The target is a DUF6455 domain-containing protein from Rhodobacterales.

Target sequence: MTTPVPQREKMRRHTALFDDMAHRVGVDLQDSAISGALTMDEISHAVARCCGCDAPQHCAGLLRREVPMERPPNYCRNGDLLMRLKGDT

Starting nanobody, numbered sequentially rather than by an antibody scheme: EVQLVESGGGVVQPGGSLRLSCAASGFIFSSHTMYWYRQAAGIERELIASISAKGRTYYVDSVKGRFTISRDNSENTMYLQMNSLRAEDTGLYYCAKLRSFLLFLLPGGALENYVWGQGTLVTVSS

A model of the two together, with the target as the first chain:
Amino acid sequence: MTTPVPQREKMRRHTALFDDMAHRVGVDLQDSAISGALTMDEISHAVARCCGCDAPQHCAGLLRREVPMERPPNYCRNGDLLMRLKGDT
Amino acid sequence: EVQLVESGGGVVQPGGSLRLSCAASGFIFSSHTMYWYRQAAGIERELIASISAKGRTYYVDSVKGRFTISRDNSENTMYLQMNSLRAEDTGLYYCAKLRSFLLFLLPGGALENYVWGQGTLVTVSS
């Protein structure tokens, strides 16, 4: 049985937050990846950017409210990526 | 709280039709790929169909031409229209969504990746 290290748990937490934020702004990352609009390298970079976020508790709180959003909050380091995927194929 | 509730199952003769529904709540339904799985007695759940947020569909070969997956984003509901039913279609039918697509892709993150409904039973018998 492998005990999670803090960096793996942080990465998993932020991976989930990024995925949830994408859905909240109307982006299906699975569709984006299948269509070729989102590469595996871009996914890795997006997760790394999210792991550097200083406001994960605020982000998680927004996402619990289950209200659709037009755009990510201004602090989201993946805001430009998500807006590209939302408006692009 | 994510909830998926299947309905519409029942007993039907071979060649008959049923329409299954999956009512979804607790997440932004319109941005998620949704799945139908089925489980016959004694075997593992098998994927039978999926539909993406933009409406792209997939079917396994055994149901192509007989089953149609659809979604109504305004009602947060996915459907499975099942025509020309056969005895081998008997089983418990589940709707599902991935908890996180990205966690599914990352190393060590693939376990228990779906949220499931309780299932609705379809019995095809004469």

Every structure and binding outcome here is a computed prediction, with no measurement behind it.

## Mutant 1: G26S

We begin with G26S, which is predicted to leave binding about the same. This CDR1 position only grazes the target's Glu66, whether it holds glycine or serine, so the added hydroxyl seems to have little to do. We keep glycine.

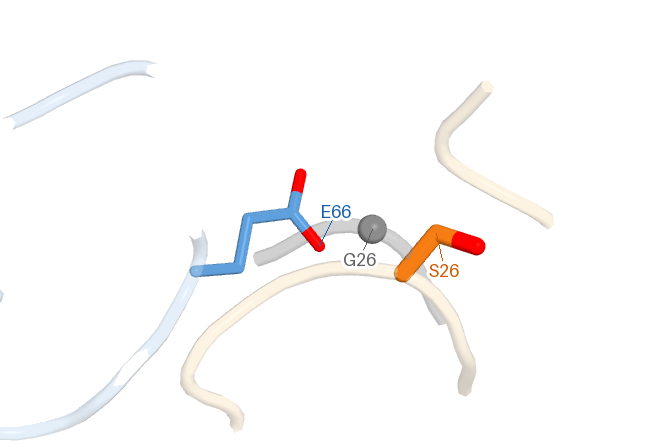
G26S near target Glu66, with the old side chain in gray, the new one in orange and target residues in blue. Each close-up shows one of several predicted models, with close polar atoms joined by dashes; a bond that most other predictions lack is treated as absent in the text.

## Mutant 2: L102S

L102S is predicted to impair binding. In CDR3, Leu102 nestles against the target's Thr15, Phe18, Asp19, Leu29 and Ile43, while the serine mutant cannot be placed reliably. A small polar side chain probably leaves this largely hydrophobic patch unfilled. Leucine stays.

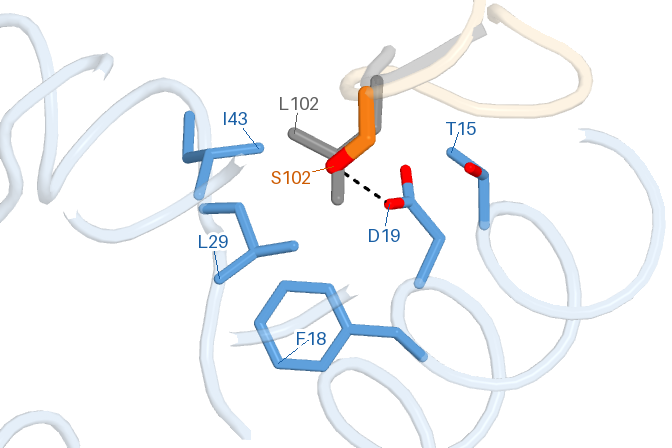
L102S among target Thr15, Phe18, Asp19, Leu29 and Ile43.

## Mutant 3: L106N

With L106N, predicted binding is impaired. The binder's Leu106 rests against target Thr15, and with asparagine the arrangement of the complex becomes uncertain. Lost nonpolar contact is a plausible cause, and we leave the edit behind.

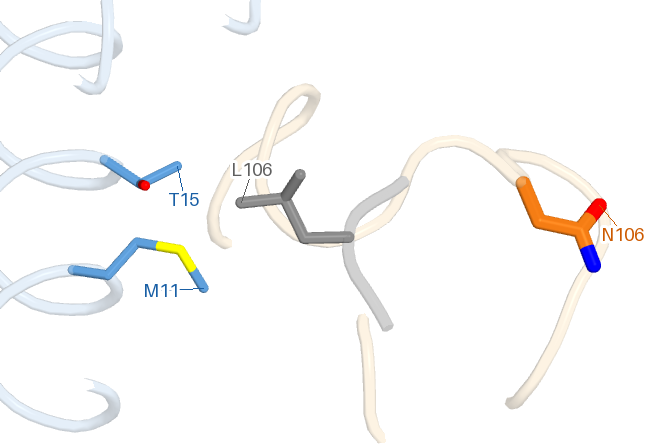
L106N laid onto the earlier design's pose, beside target Met11 and Thr15.

## Mutant 4: S31R

Back in CDR1, S31R is predicted to impair binding. Ser31 hydrogen-bonds to both the side chain and backbone of target His23, and fits against that residue and target Gly26. Arginine gives no dependable binding geometry, perhaps because it is too long for such close quarters.

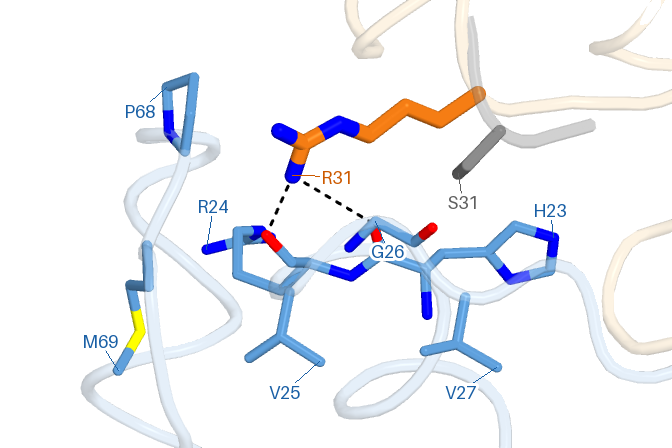
S31R with target residues including His23, Arg24 and Gly26.

## Mutant 5: F101M

For F101M, the prediction is severely impaired binding. The binder's Phe101 lies against target Leu29, Gln30 and Ala33, while its backbone hydrogen-bonds to target Asp19. The mutant has no convincing placement. Methionine is hydrophobic too, so the ring's shape and rigidity may be what this surface needs.

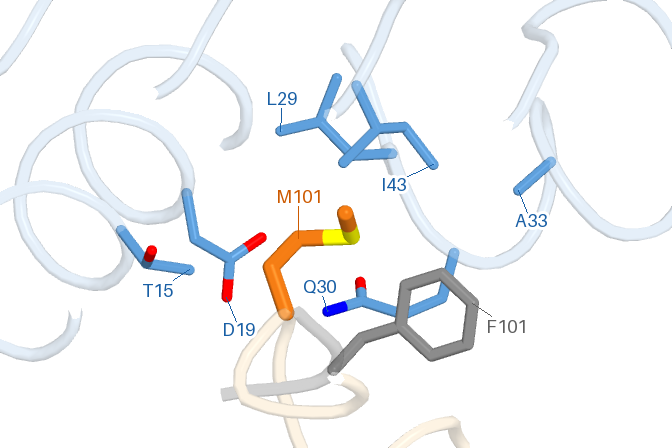
F101M with target residues including Asp19, Leu29, Gln30 and Ala33.

## Mutant 6: H32D

H32D is predicted to impair binding. His32 in CDR1 both touches and hydrogen-bonds to the target's His23. We cannot say where aspartate would sit, since that complex is uncertain, but a short, charged side chain is probably a poor substitute for the ring.

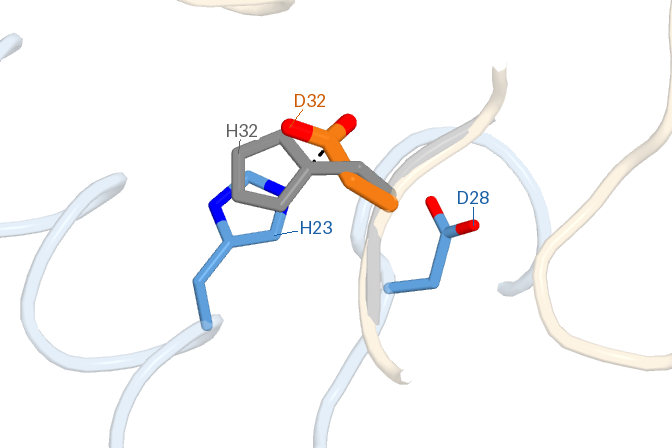
H32D beside target His23 and Asp28.

## Mutant 7: L103E

Next comes L103E, predicted to impair binding sharply. The binder's Leu103 leans on Arg12 and Thr15 of a target helix. You might expect glutamate to pair with that arginine, yet no reliable complex emerges. Nonpolar contact seems to matter more here than complementary charge.

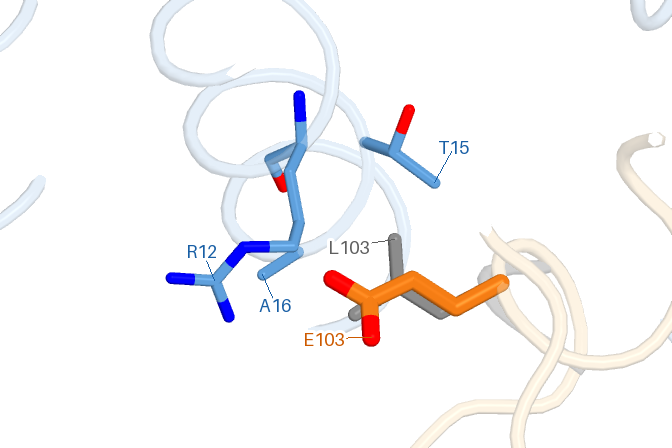
L103E beside target Arg12, Thr15 and Ala16.

## Mutant 8: S31N

Predicted binding is impaired by S31N. Serine's close hydrogen bonding with target His23 gives way to an uncertain placement of the nanobody. Asparagine can donate and accept hydrogen bonds too, which suggests that size matters as well as polarity.

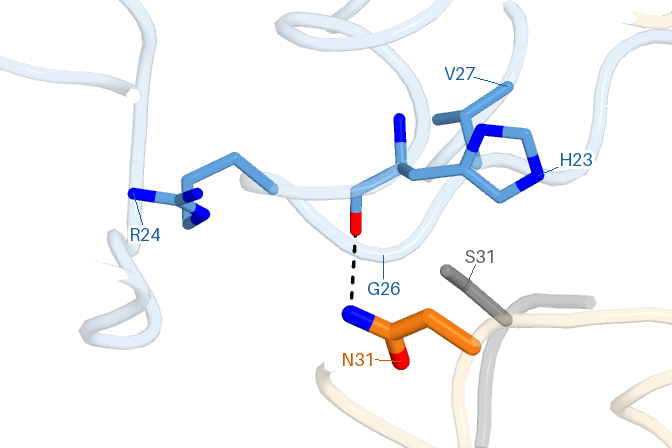
S31N near target His23, Arg24, Gly26 and Val27.

## Mutant 9: L105W

L105W is predicted to impair binding. Leu105 in CDR3 meets the target's Met40, a natural hydrophobic pairing, whereas tryptophan leaves the complex poorly defined. Its large ring system may not fit.

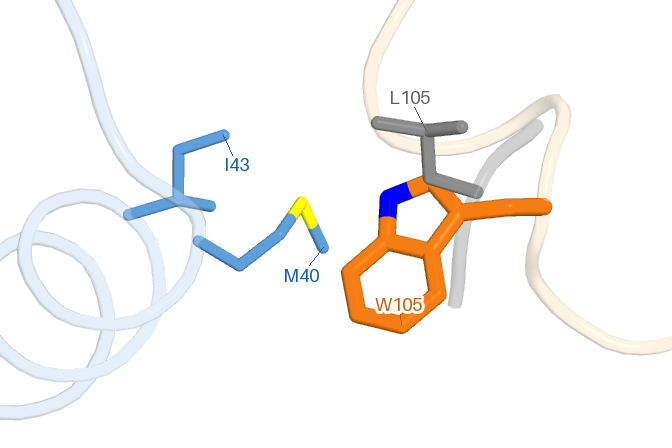
L105W beside target Met40 and Ile43.

## Mutant 10: F27Y

F27Y makes little difference to predicted binding. Either ring at this CDR1 position merely brushes target Glu66, and the hydroxyl adds no contact. The starting nanobody remains the best design so far.

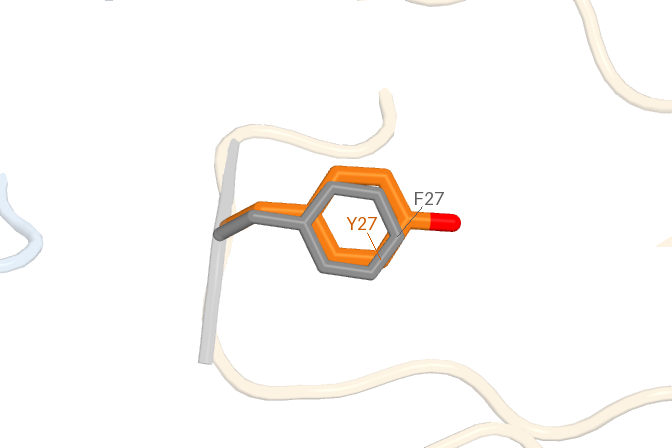
F27Y, with no target residue close enough to be drawn.

## Mutant 11: P107Y

P107Y is predicted to improve binding greatly. Pro107 in CDR3 has no lasting contact with the target, but tyrosine lies against target Arg12. Elsewhere, the binder's Thr33 gains a backbone hydrogen bond to target Asp28, and its Ser52 and Arg56 settle against target Asp31 and Ile34, respectively. Binder Leu106 loses contact with target Thr15.

An aromatic ring suits arginine's long, flat-tipped side chain, and removing proline may also let the loop resettle. This mutant becomes the best design so far.

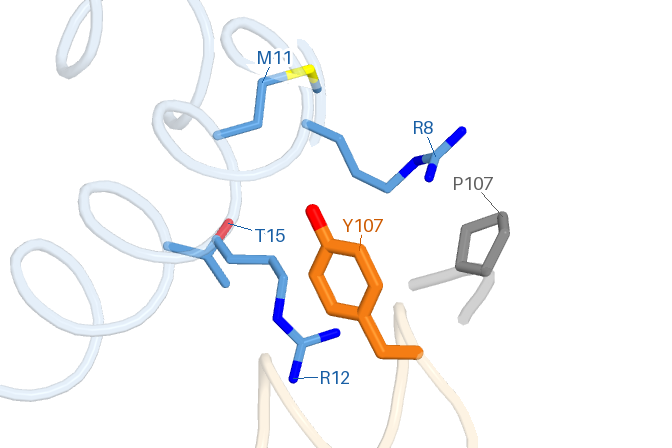
P107Y near target Arg8, Met11, Arg12 and Thr15.

## Mutant 12: L106Y

On that background, L106Y is predicted to impair binding. Leu106 now rests on target Ile43. Tyrosine keeps that contact and adds hydrogen bonds to target Ser44, while binder Arg56 loses touch with target Ile34. The new bonds may not repay the cost of accommodating a larger, more polar group. Leucine stays.

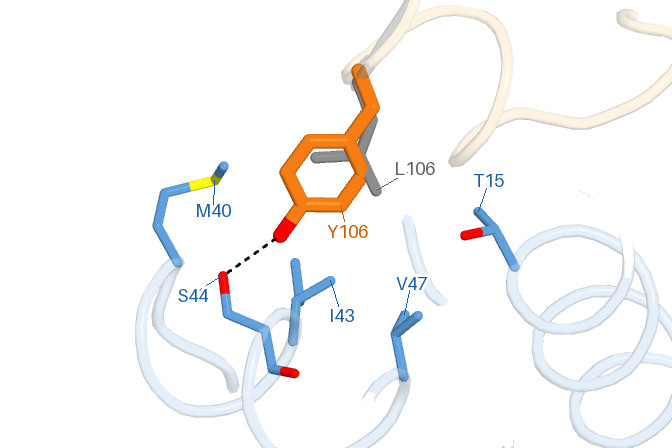
L106Y with target residues including Ile43 and Ser44.

## Mutant 13: K54R

Predicted binding is essentially unchanged by K54R. In CDR2, either residue touches target Asp31 and hydrogen-bonds to it through the binder's backbone. Arginine trades a hydrogen bond to the backbone of target Asp88 for contact with target Thr89, and binder Arg56 parts from target Ile34. The changes seem to balance, and we keep lysine.

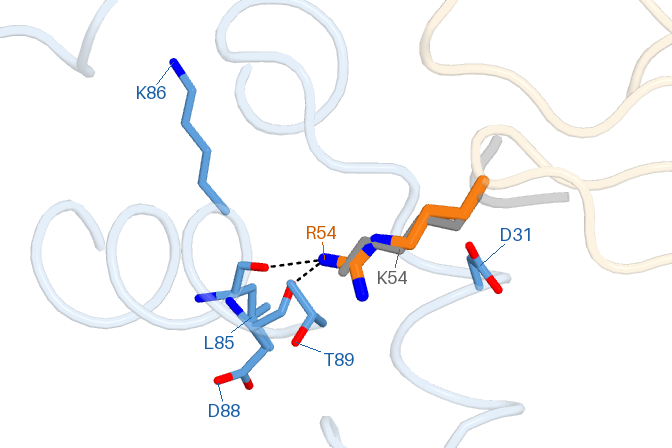
K54R with target residues including Asp31, Asp88 and Thr89.

## Mutant 14: A110G

A110G is predicted to improve binding. Neither residue at this CDR3 position touches the target consistently, so the contacts do not explain the result. Glycine might allow a more comfortable loop conformation. The best design so far now carries P107Y+A110G.

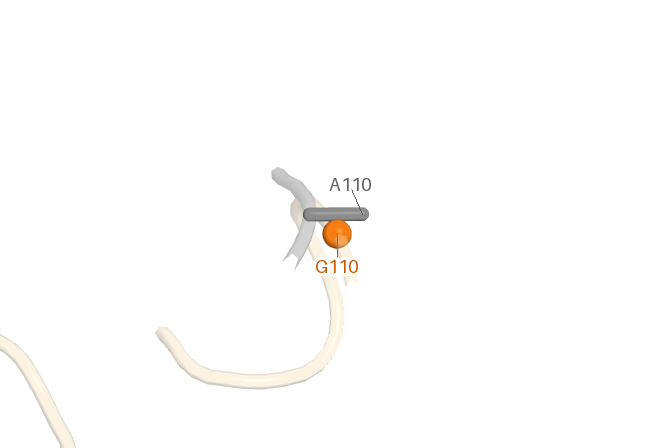
A110G, with no target residue near enough to be drawn.

## Mutant 15: S31H

With S31H, we see impaired binding in the prediction. Histidine keeps the backbone-mediated hydrogen bonds with target His23 and still touches target Gly26, but loses serine's side-chain bond and snug fit to His23. The binder's His32, Thr33 and Lys54 also lose hydrogen bonds, to target His23, Asp28 and Asp31 respectively. As with arginine and asparagine, extra bulk is the likely problem, and serine stays.

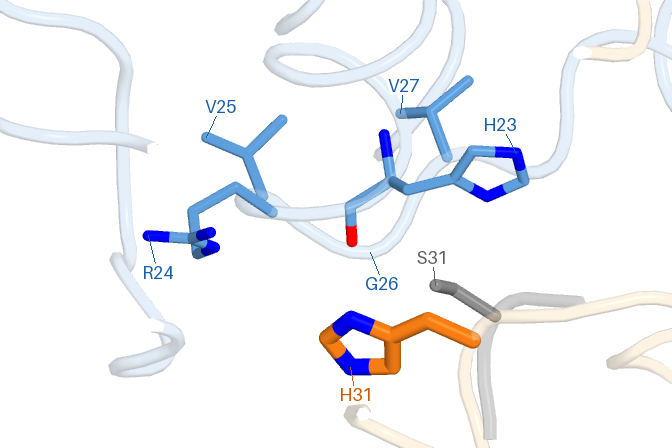
S31H beside the target stretch from His23 to Val27.

## Mutant 16: Y35F

Y35F is predicted to improve binding. The binder's Tyr35 hydrogen-bonds to target Gln30, which phenylalanine hardly reaches, and binder Lys54 loses its backbone bond to target Asp31. These losses do not explain a gain, though the hydroxyl may cost more to strip of water than its bond returns. Y35F joins the best design so far.

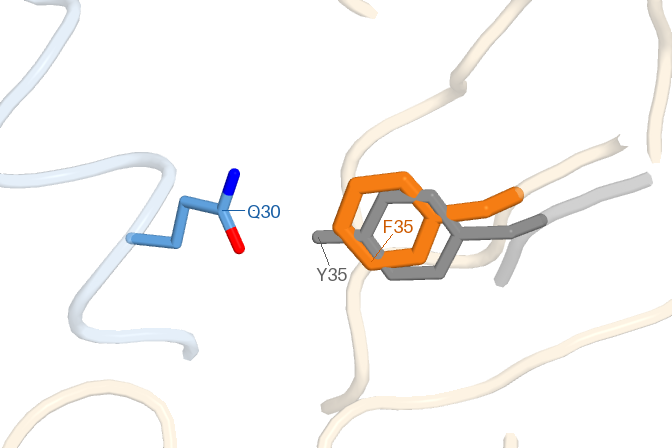
Y35F beside target Gln30.

## Mutant 17: L103D

L103D is predicted to impair binding. Leu103 now touches target Arg12, Thr15 and Ala16. Aspartate keeps only Arg12, forming a salt bridge with it, while binder Tyr107 gains a hydrogen bond to that arginine's backbone and contact with target Thr15. As with glutamate, charge appears unable to replace leucine's nonpolar coverage of the helix. We keep leucine.

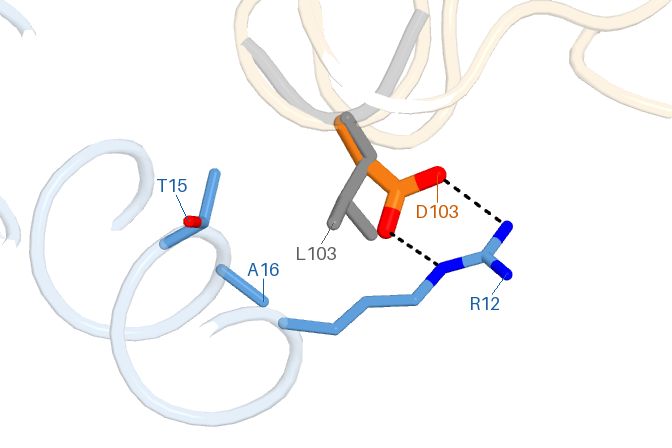
L103D beside target Arg12, Thr15 and Ala16.

## Mutant 18: H32R

H32R is predicted to impair binding severely. Like histidine, arginine touches and hydrogen-bonds to target His23, and it adds a salt bridge to target Asp20. Binder Lys54 regains its backbone bond to target Asp31, but binder Phe101 loses contact with target Ala33. The contacts hardly explain so large a drop, though histidine's compact ring may fit in a way that neither arginine nor aspartate can. Histidine stays.

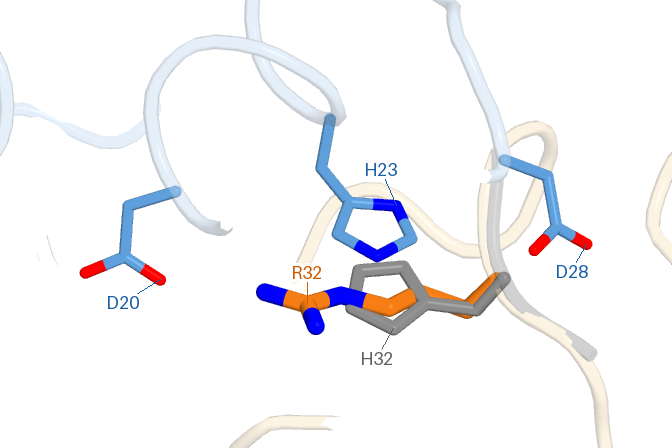
H32R near target Asp20, His23 and Asp28.

## The resulting design

The best design overall carries Y35F+P107Y+A110G. It is predicted to bind far better than the starting nanobody, and its interface is modelled with confidence.

Final sequence: EVQLVESGGGVVQPGGSLRLSCAASGFIFSSHTMFWYRQAAGIERELIASISAKGRTYYVDSVKGRFTISRDNSENTMYLQMNSLRAEDTGLYYCAKLRSFLLFLLYGGGLENYVWGQGTLVTVSS

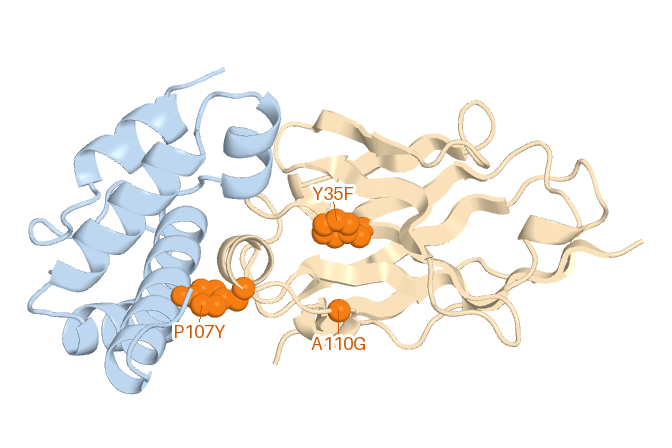
The whole final complex, with the target in pale blue, the binder in pale orange and side chains that differ from the start as orange spheres.

So what does this target want from a binder? In CDR3, the predictions favor well-fitted hydrophobic side chains: aromatic Phe101 against target Leu29, Gln30 and Ala33, and leucines at 102, 103, 105 and 106 across the surface around target Thr15, Phe18, Met40 and Ile43. They also favor Tyr107 against target Arg12, and glycine at binder position 110.

In CDR1, they favor small Ser31 and the His32 ring beside target His23, with phenylalanine at binder position 35. Polar contacts from the binder's Thr33, Ser52, Arg56 and Ser100 to target aspartates persist, although no mutant tests those positions.

The predictions argue against extra bulk at binder positions 31, 105 and 106, polar replacements for the CDR3 leucines, and giving up the rings at 32 and 101. Here an added hydrogen bond or salt bridge does not by itself improve predicted binding, and fit appears to count for more.